The target was ribose 1,5-bisphosphate phosphokinase PhnN from Alphaproteobacteria.

Target sequence: MQADNKPGGCFVAVVGPSGAGKDTIMDAARVALANDTRFHFVRRIITRPQMPGTEDHDSLDEAAFAKAAGEGAFALHWQAHGLSYGLPKSLDNEIADGTVVIANVSRRVLGDIRRLYAERSVVIISARPEVLAERLASRGRESREEIALRLAREVSFDDGADDVVIIDNSGEVAASTEAFLKHLQEMSVKTIA

Starting minibinder sequence: QAFYQFYSEEDYEREGRAGFRRALRRYLRRNGLDDLADRDLPRLDDEDVDLLVAYIFDDDAPF

In silico complex, binder last:
């Protein structure tokens, strides 16, 4: 076995509830880091056509996706809402070469990520529980808003794991993006030591 | 222990709102929140549950 002298990279898993603004923060960070080869924002493969105003992703139809999955094309894949999502297996080579890879993923695959990638972080882009309360208020259900707010606080991802960083996106996007970029830069330094 | 580690979106797709309510109630009781589980959760209607499900899971849900 021949040892590789390159510092190892890491997997940065970005998760958050619907409407939290993950795509916005990730796109801003991708633009800011566009010329920095230490970082790679992974494009997801989705069984949905690329649509204006949505995440920039690669597309396959369901049959092509299933074939690719059977051939081992994905490092990770999952299904939700009648769609399939995959991350290309090439990200494993990028991590081995010292790259910090950043991917928008479902919370349901965090267990797999923690088992597969020893060098990793989990970034939660959170919205305040008040976002849920405001959506319920538009339905004229004021007494239920308080219940929903309490529930949202209890089910928010905050398990105290040492690999979790929370970025609150309830304020200005620029501040959230700066916090995210700072974290990514810390991850790139951590892998060298 | 986070709820999504206890109950997956695939579980919801299989069991529907009734399964989700049972799982959430059990989770809340395990965390010492019996009033929320037994008094407050039953007061949410199915549309409230749908919004809560969307809030919990981070997939691209249509609204």
């Amino acid at each position: 076995m021949q040892a590789d002298n390159k510092p190892g990279g890491c997997f940065v898993a970005v998760v958050g509830p619907s409407g939290a603004g993950k795509d916005t923060i990730m796109d801003a960070a991708r633009v800011a880091l566009a010329n920095d080869t230490r970082f790679h924002f992974v494009r997801r493969i989705i069984t949905r056509p690329q649509m204006p105003g949505t995440e920039d992703h690669d597309s396959l139809d369901e049959a092509a996706f299933a074939k690719a999955a059977g051939e081992g094309a994905f490092a990770l894949h999952w299904q939700a809402h009648g769609l399939s999502y995959g991350l290309p297996k090439s990200l494993d080579n990028e991590i081995a070469d010292g790259t910090v890879v950043i991917a928008n993923v479902s919370r349901r695959v965090l267990g797999d990520i923690r088992r597969l990638y020893a060098e990793r972080s989990v970034v939660i882009i959170s919205a305040r529980p008040e976002v849920l309360a405001e959506r319920l208020a538009s339905r004229g259900r004021e007494s239920r808003e308080e219940i929903a707010l309490r529930l949202a606080r209890e089910v928010s991802f905050d398990d105290g794991a040492d690999d979790v960083v929370i970025i609150d996106n309830s304020g200005e996007v620029a501040a959230s993006t700066e916090a995210f970029l700072k974290h990514l830069q810390e991850m790139s330094v951590k892998t060298i030591a | 222990q986070a709820f999504y580690q206890f109950y997956s979106e695939e579980d919801y797709e299989r069991e529907g709102r009734a399964g989700f309510r049972r799982a959430l109630r059990r989770y809340l009781r395990r965390n010492g929140l019996d009033d929320l589980a037994d008094r407050d959760l039953p007061r949410l209607d199915d549309e409230d549950v749908d919004l809560l499900v969307a809030y919990i899971f981070d997939d691209d849900a249509p609204f």

All structures were computed, and the effects on binding are predictions that have not been checked by experiment.

## Variant 1

With the substitutions D40W in helix 3 and L51R in helix 4, the binder underperformed the starting design in silico. Neither design could be placed reliably on the target, so contacts offered no explanation. The starting design remained the baseline.

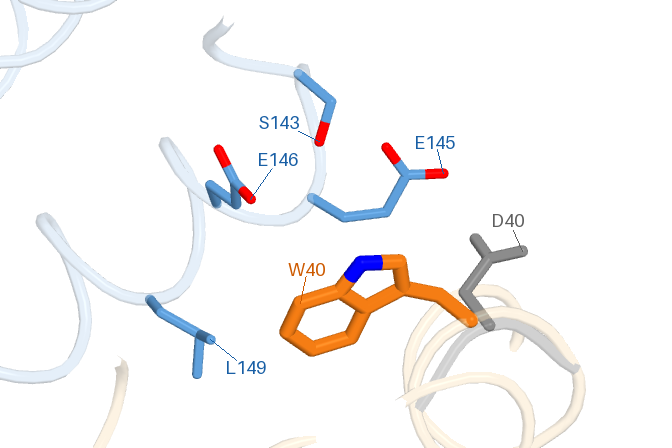
D40W near target S143, E145, E146 and L149, with the old binder overlaid on the new pose (old side chain gray, new one orange, target residues blue). The close-ups each come from a single predicted structure, whose polar contacts are dashed; only those that persist from model to model count as bonds in the text.

## Variant 2

The loop substitutions D45W and D60Y performed about level with the baseline in silico. Exchanging these acidic side chains for aromatic ones left the binding mode unresolved, and neither was kept.

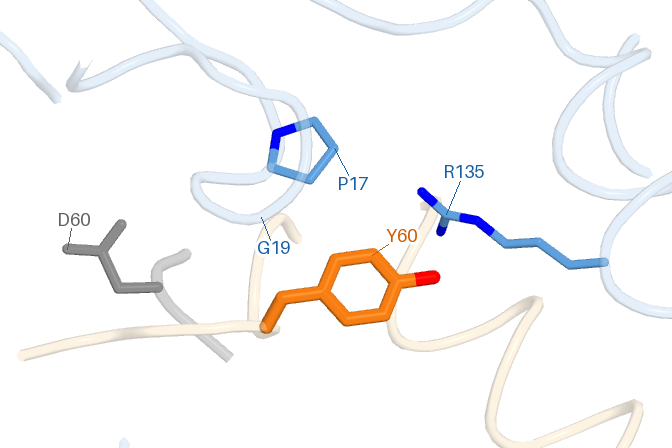
D60Y near target P17, G19 and R135, with the old binder overlaid on the new pose.

## Variant 3

Combining D40A in helix 3 with Y55V in helix 4 gave a variant that underperformed in silico. Both side chains became smaller, but with the binder's placement still uncertain, the decline could not be traced to any contact.

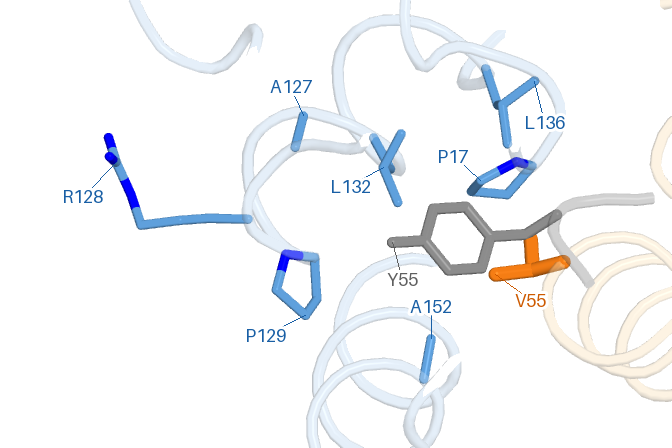
Y55V with target P17, A127, L132, L136 and A152.

## Variant 4

The loop substitutions L44M, D45A and D60W together underperformed in silico. Removing the charges at binder positions 45 and 60 again produced no well-defined complex, and the baseline stood.

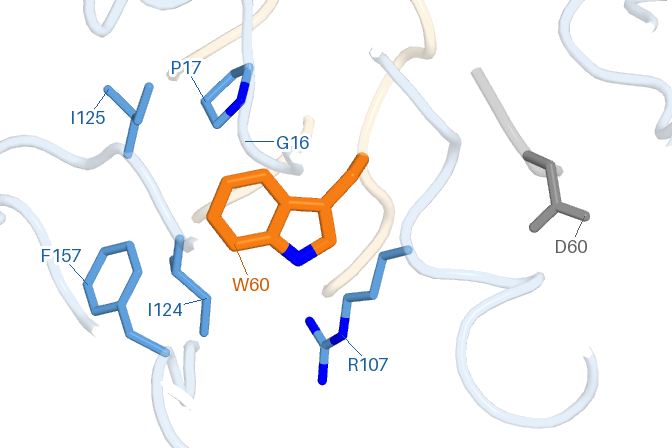
D60W near target P17, R107 and F157, with the old binder overlaid on the new pose.

## Variant 5

With I56V and F57Y in helix 4, the binder outperformed the baseline in silico, and both substitutions were carried forward. A credible binding mode emerged, in which binder V56 and Y57 made backbone hydrogen bonds to target R107, and V56 rested against target V155. Backbone bonds require no particular side chain, so the benefit may have come from how the helix end fitted. Neither substitution was tested alone.

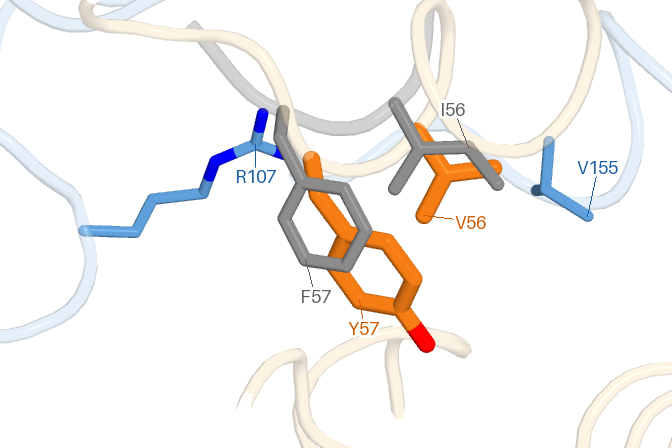
I56V and F57Y with target R107 and V155.

## Variant 6

A2S in the N-terminal loop, paired with Y55M, underperformed in silico. In the baseline, binder A2 lay against target D159, while binder Y55 hydrogen-bonded to the backbone of target A127 and packed among A127, L132, A152 and V155. The variant had no reliable placement. Methionine lacks the tyrosine hydroxyl, which may have mattered in this background.

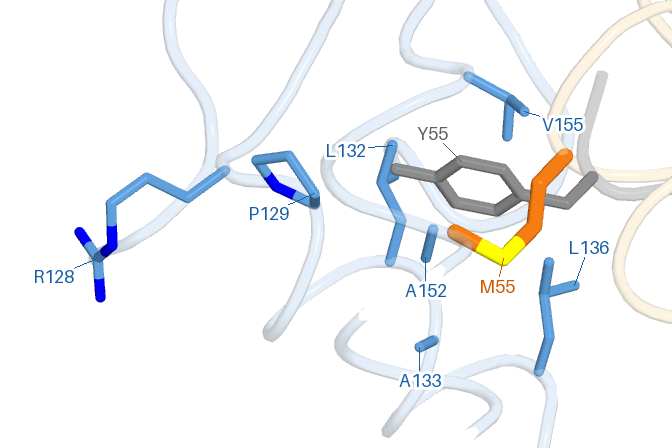
Y55M with target P129, L132, L136, A152 and V155.

## Variant 7

A variant carrying E10D in helix 1 and D48F and Y55M in helix 4 underperformed in silico. Binder E10 had only grazed target R108, but binder D48 had formed salt bridges with target R139 and R144. Giving these up along with the Y55 hydrogen bond may explain why the binding mode became uncertain.

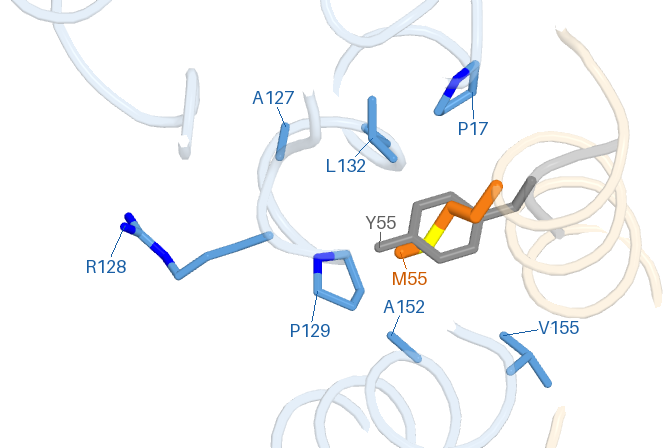
Y55M with target P17, A127, L132, A152 and V155.

## Variant 8

D48F with the loop substitution D58G outperformed in silico and became the baseline. Binder F48 traded the aspartate's salt bridges for packing against target L136, R144, A148 and L151, a largely nonpolar patch that plausibly suited an aromatic ring. Binder G58 preserved the main-chain hydrogen bond with target S18. The pair gained even though binder D45 and E47 lost contact with target R139, and binder Y55 with target L132.

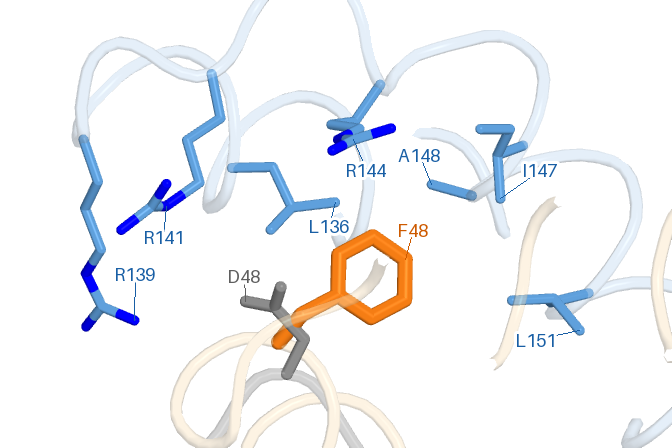
D48F with target L136, R139, R144, A148 and L151.

## Variant 9

E9Q in helix 1 and Y27W in helix 2 underperformed by a wide margin in silico. Binder E9 had formed a salt bridge with target R108, and binder Y27 had brushed target E154. The variant could not be positioned with confidence, and the effect of the lost charge could not be separated from that of the larger ring.

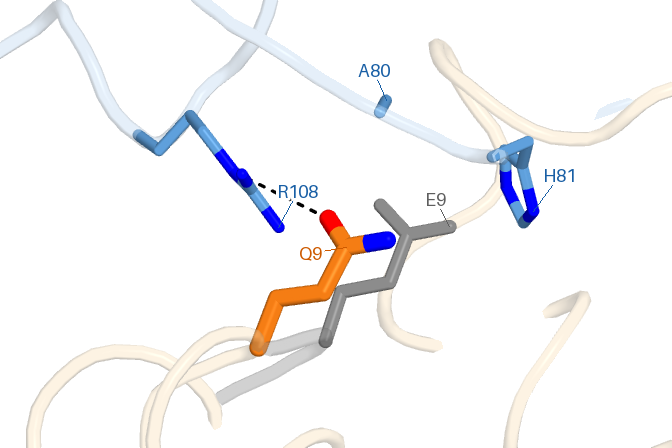
E9Q with target A80, H81 and R108.

## Variant 10

With the loop substitutions Y4F and D45T, the design underperformed in silico. Binder Y4 had leaned on target R107 and hydrogen-bonded to D159, whereas F4, lacking the hydroxyl, met target F157 instead. Binder T45 made no lasting contact to replace the aspartate's salt bridge with target R141. These polar losses may have been compounded by binder R43 approaching the like-charged target R144.

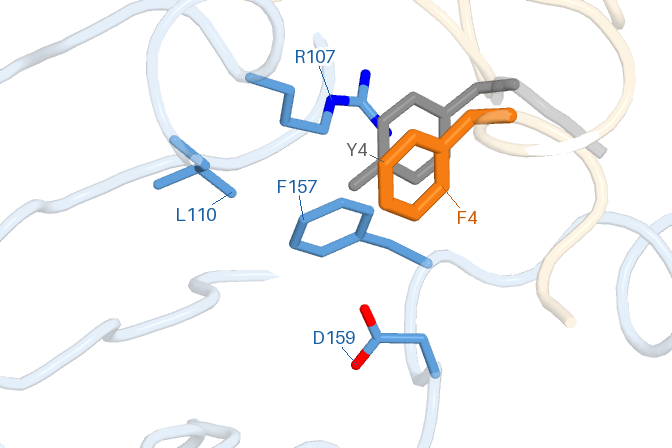
Y4F with target R107, L110, F157 and D159.

## Variant 11

A2S, F3M and Y55M jointly outperformed in silico and were retained. The binder shifted, moving its position 2 from target D159 to E154 and its position 3 from target V155 to L151. Binder M55 packed against target L136, L151 and A152, where the tyrosine had met P129, A152 and V155.

Binder Y12, L24 and Y27 gained contacts with target H81, L151 and E154, respectively, while losses included the salt bridge from binder E10 to target R108. A2S and Y55M had underperformed together in variant 6, so their value apparently depended on F3M, the intervening D48F and D58G, or both.

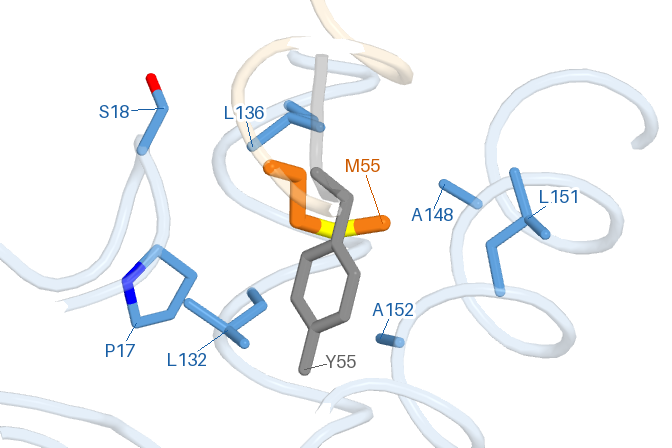
Y55M with target L132, L136, A148, L151 and A152.

## Variant 12

The combination of Y4H and F48V greatly underperformed in silico. Binder Y4 had rested on target R107, and binder F48 on target L136, A137 and R144. With the smaller side chains, no dependable binding mode remained, possibly because they could not cover the same surfaces.

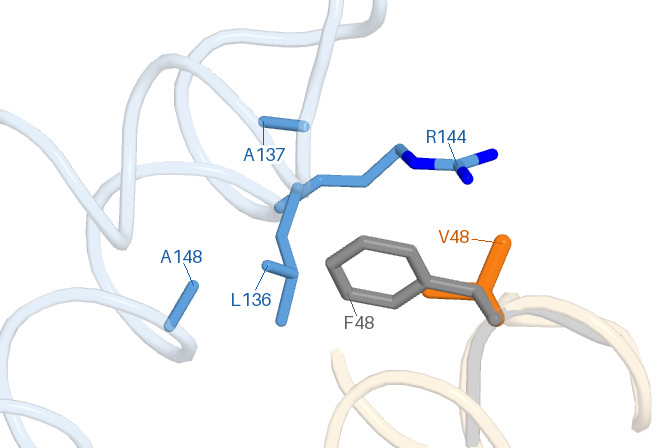
F48V near target L136, A137, R144 and A148, with the variant overlaid on the earlier pose.

## Variant 13

Substituting E13P in helix 1 and L51F in helix 4 yielded a design that underperformed in silico. Binder E13 had packed against target A80 and H81, hydrogen-bonded to the H81 backbone and formed a salt bridge with target R108. Proline sustained none of this and may also have distorted the helix, as binder E9 lost its hydrogen bond to target H81. Binder F51 contacted target L136, as leucine had.

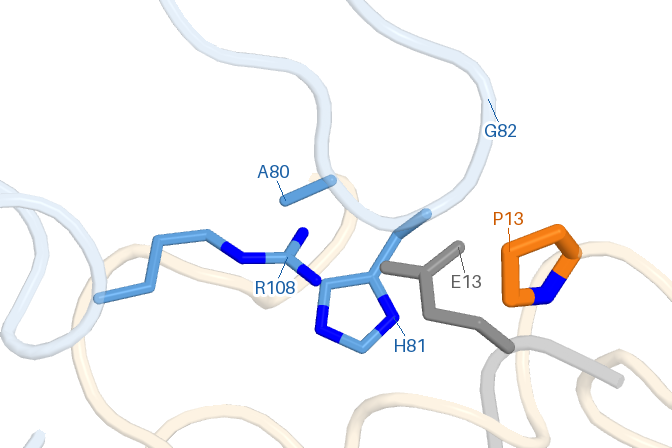
E13P with target A80, H81, G82 and R108.

## Variant 14

Y27F and M55F roughly matched the baseline in silico and were not adopted. Binder F27 lost the hydrogen bonds to target E154 and the R150 backbone but packed against both residues and L151. Binder F55 extended its reach to target P17, S18, L132 and V155. The broader packing may have been offset by polar losses, which included the salt bridge from binder E13 to target R108.

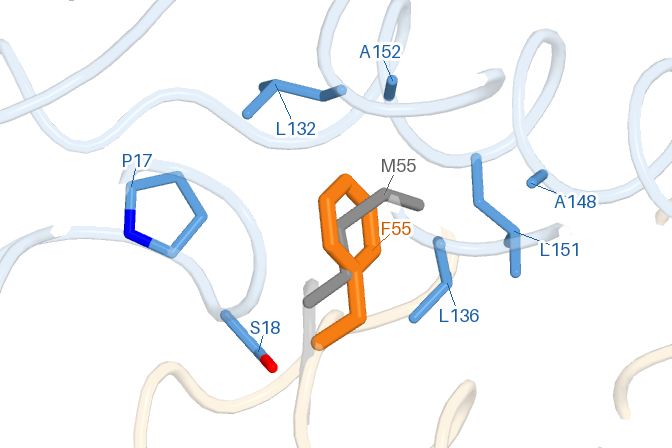
M55F with target P17, S18, L132, L136, L151 and A152.

## Variant 15

With E13Q and the helix 4 substitution L52I, the binder underperformed severely in silico. Binder Q13 only skimmed target H81 and R108, losing the glutamate's hydrogen bond and salt bridge. Binder I52 kept the leucine's contact with target L151 but not with A148. Both changes were conservative in size, suggesting that charge at position 13, shape at position 52, or both mattered.

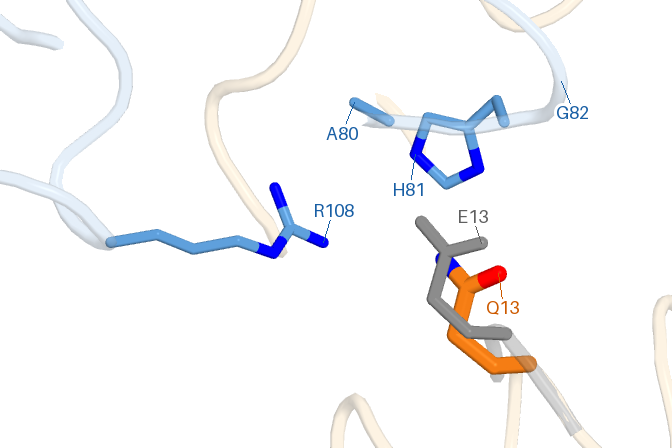
E13Q with target A80, H81, G82 and R108.

## Variant 16

The loop substitution Q5E, together with E9Q, outperformed in silico, and both entered the baseline. Binder position 5 had no persistent target contact before or after. Binder Q9 still lay against target R108, but without the salt bridge or the hydrogen bond to target H81.

Elsewhere, binder N31 gained packing and a hydrogen bond with target R150, and binder Y27 exchanged target E154 for L151. These helix 2 changes may have helped, since contacts at the substituted sites did not explain the gain. Unlike in variant 9, the charge at binder position 9 appeared dispensable here.

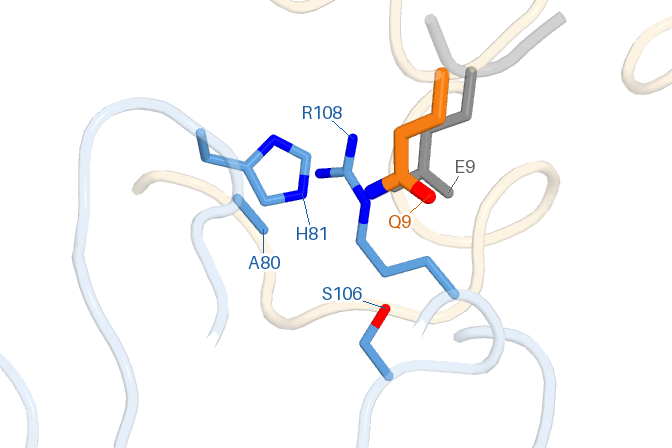
E9Q with target A80, H81, S106 and R108.

## Variant 17

E10D in helix 1 and D50L in helix 4 underperformed sharply in silico. Binder E10 had only a marginal contact with target R108, and binder D50 had no stable partner on the target, yet the binding mode became uncertain. Direct contacts did not account for this result.

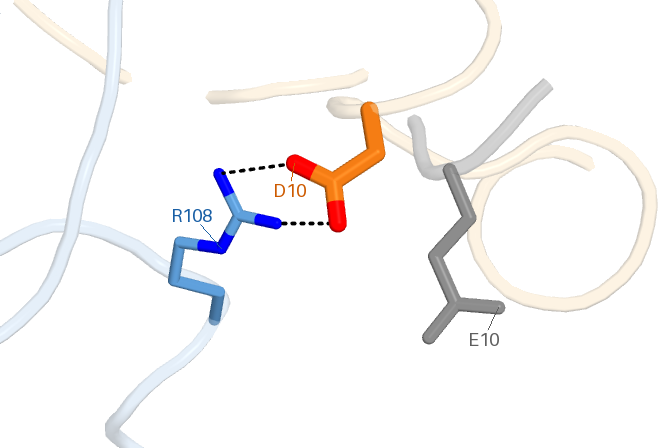
E10D with target R108.

## Variant 18

The loop substitutions Q1M and L44V underperformed heavily in silico. Before and after, binder position 1 scarcely reached target E154, and position 44 only grazed target R144 and I147, leaving the decline unexplained locally. Elsewhere, binder Y27 regained target E154 but left R150, and binder S2 and E13 lost their packing against target E154 and A80, respectively.

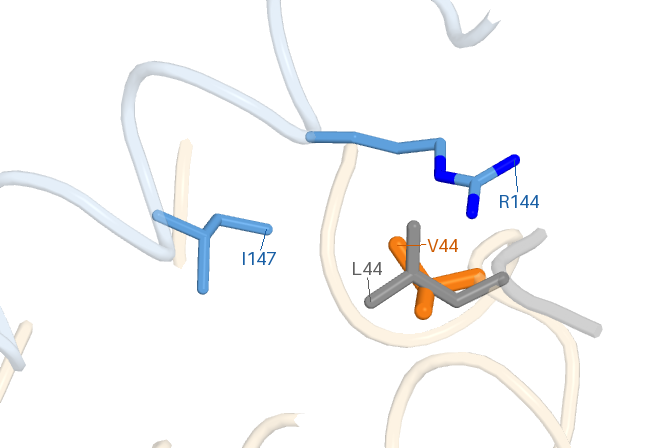
L44V with target R144 and I147.

## Final design and target preferences

Variant 16 was the best design and far outperformed the start in silico, with a confidently predicted interface. It carried A2S, F3M, Q5E, E9Q, D48F, Y55M, I56V, F57Y and D58G.

Final sequence: QSMYEFYSQEDYEREGRAGFRRALRRYLRRNGLDDLADRDLPRLDDEFVDLLVAMVYGDDAPF

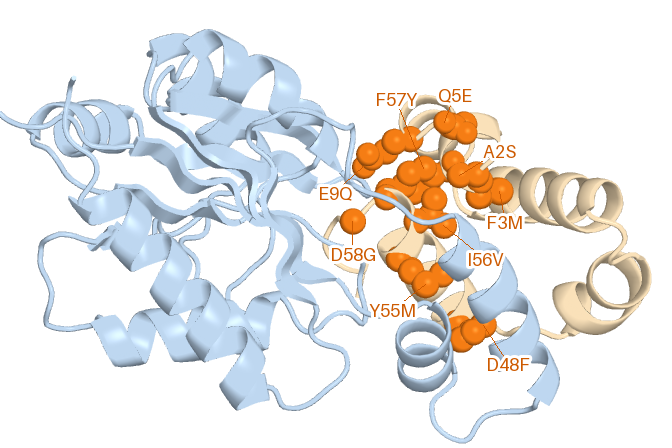
The final complex, with the target pale blue, the binder pale orange and side chains that differ from the start as orange spheres.

The predictions favored a nonpolar face on binder helix 4 against target L136, A148, L151 and A152, with an aromatic ring at position 48, leucines at 51 and 52, and methionine, or possibly phenylalanine, at 55. Binder M3, L24 and Y27 added packing around target L151, while binder Y27, L28, L33 and the hydrogen-bonding N31 surrounded target R150.

On the polar side, they favored glutamate at binder position 13, beside target A80 and H81, and tyrosine at position 4, against target R107. Binder A54, V56 and G58 made backbone hydrogen bonds to target S18, R107 and K22, respectively. Binder D59 hydrogen-bonded to target S106, and the acidic D60 paired with target R44 and R48.

The predictions disfavored variants that shrank binder F48 or replaced Y4, E13 or L52, and even changes at peripheral sites such as E10 and L44 accompanied large declines. Because substitutions were always made in groups, and some appeared in both gains and losses, each preference remained an inference tied to its sequence background.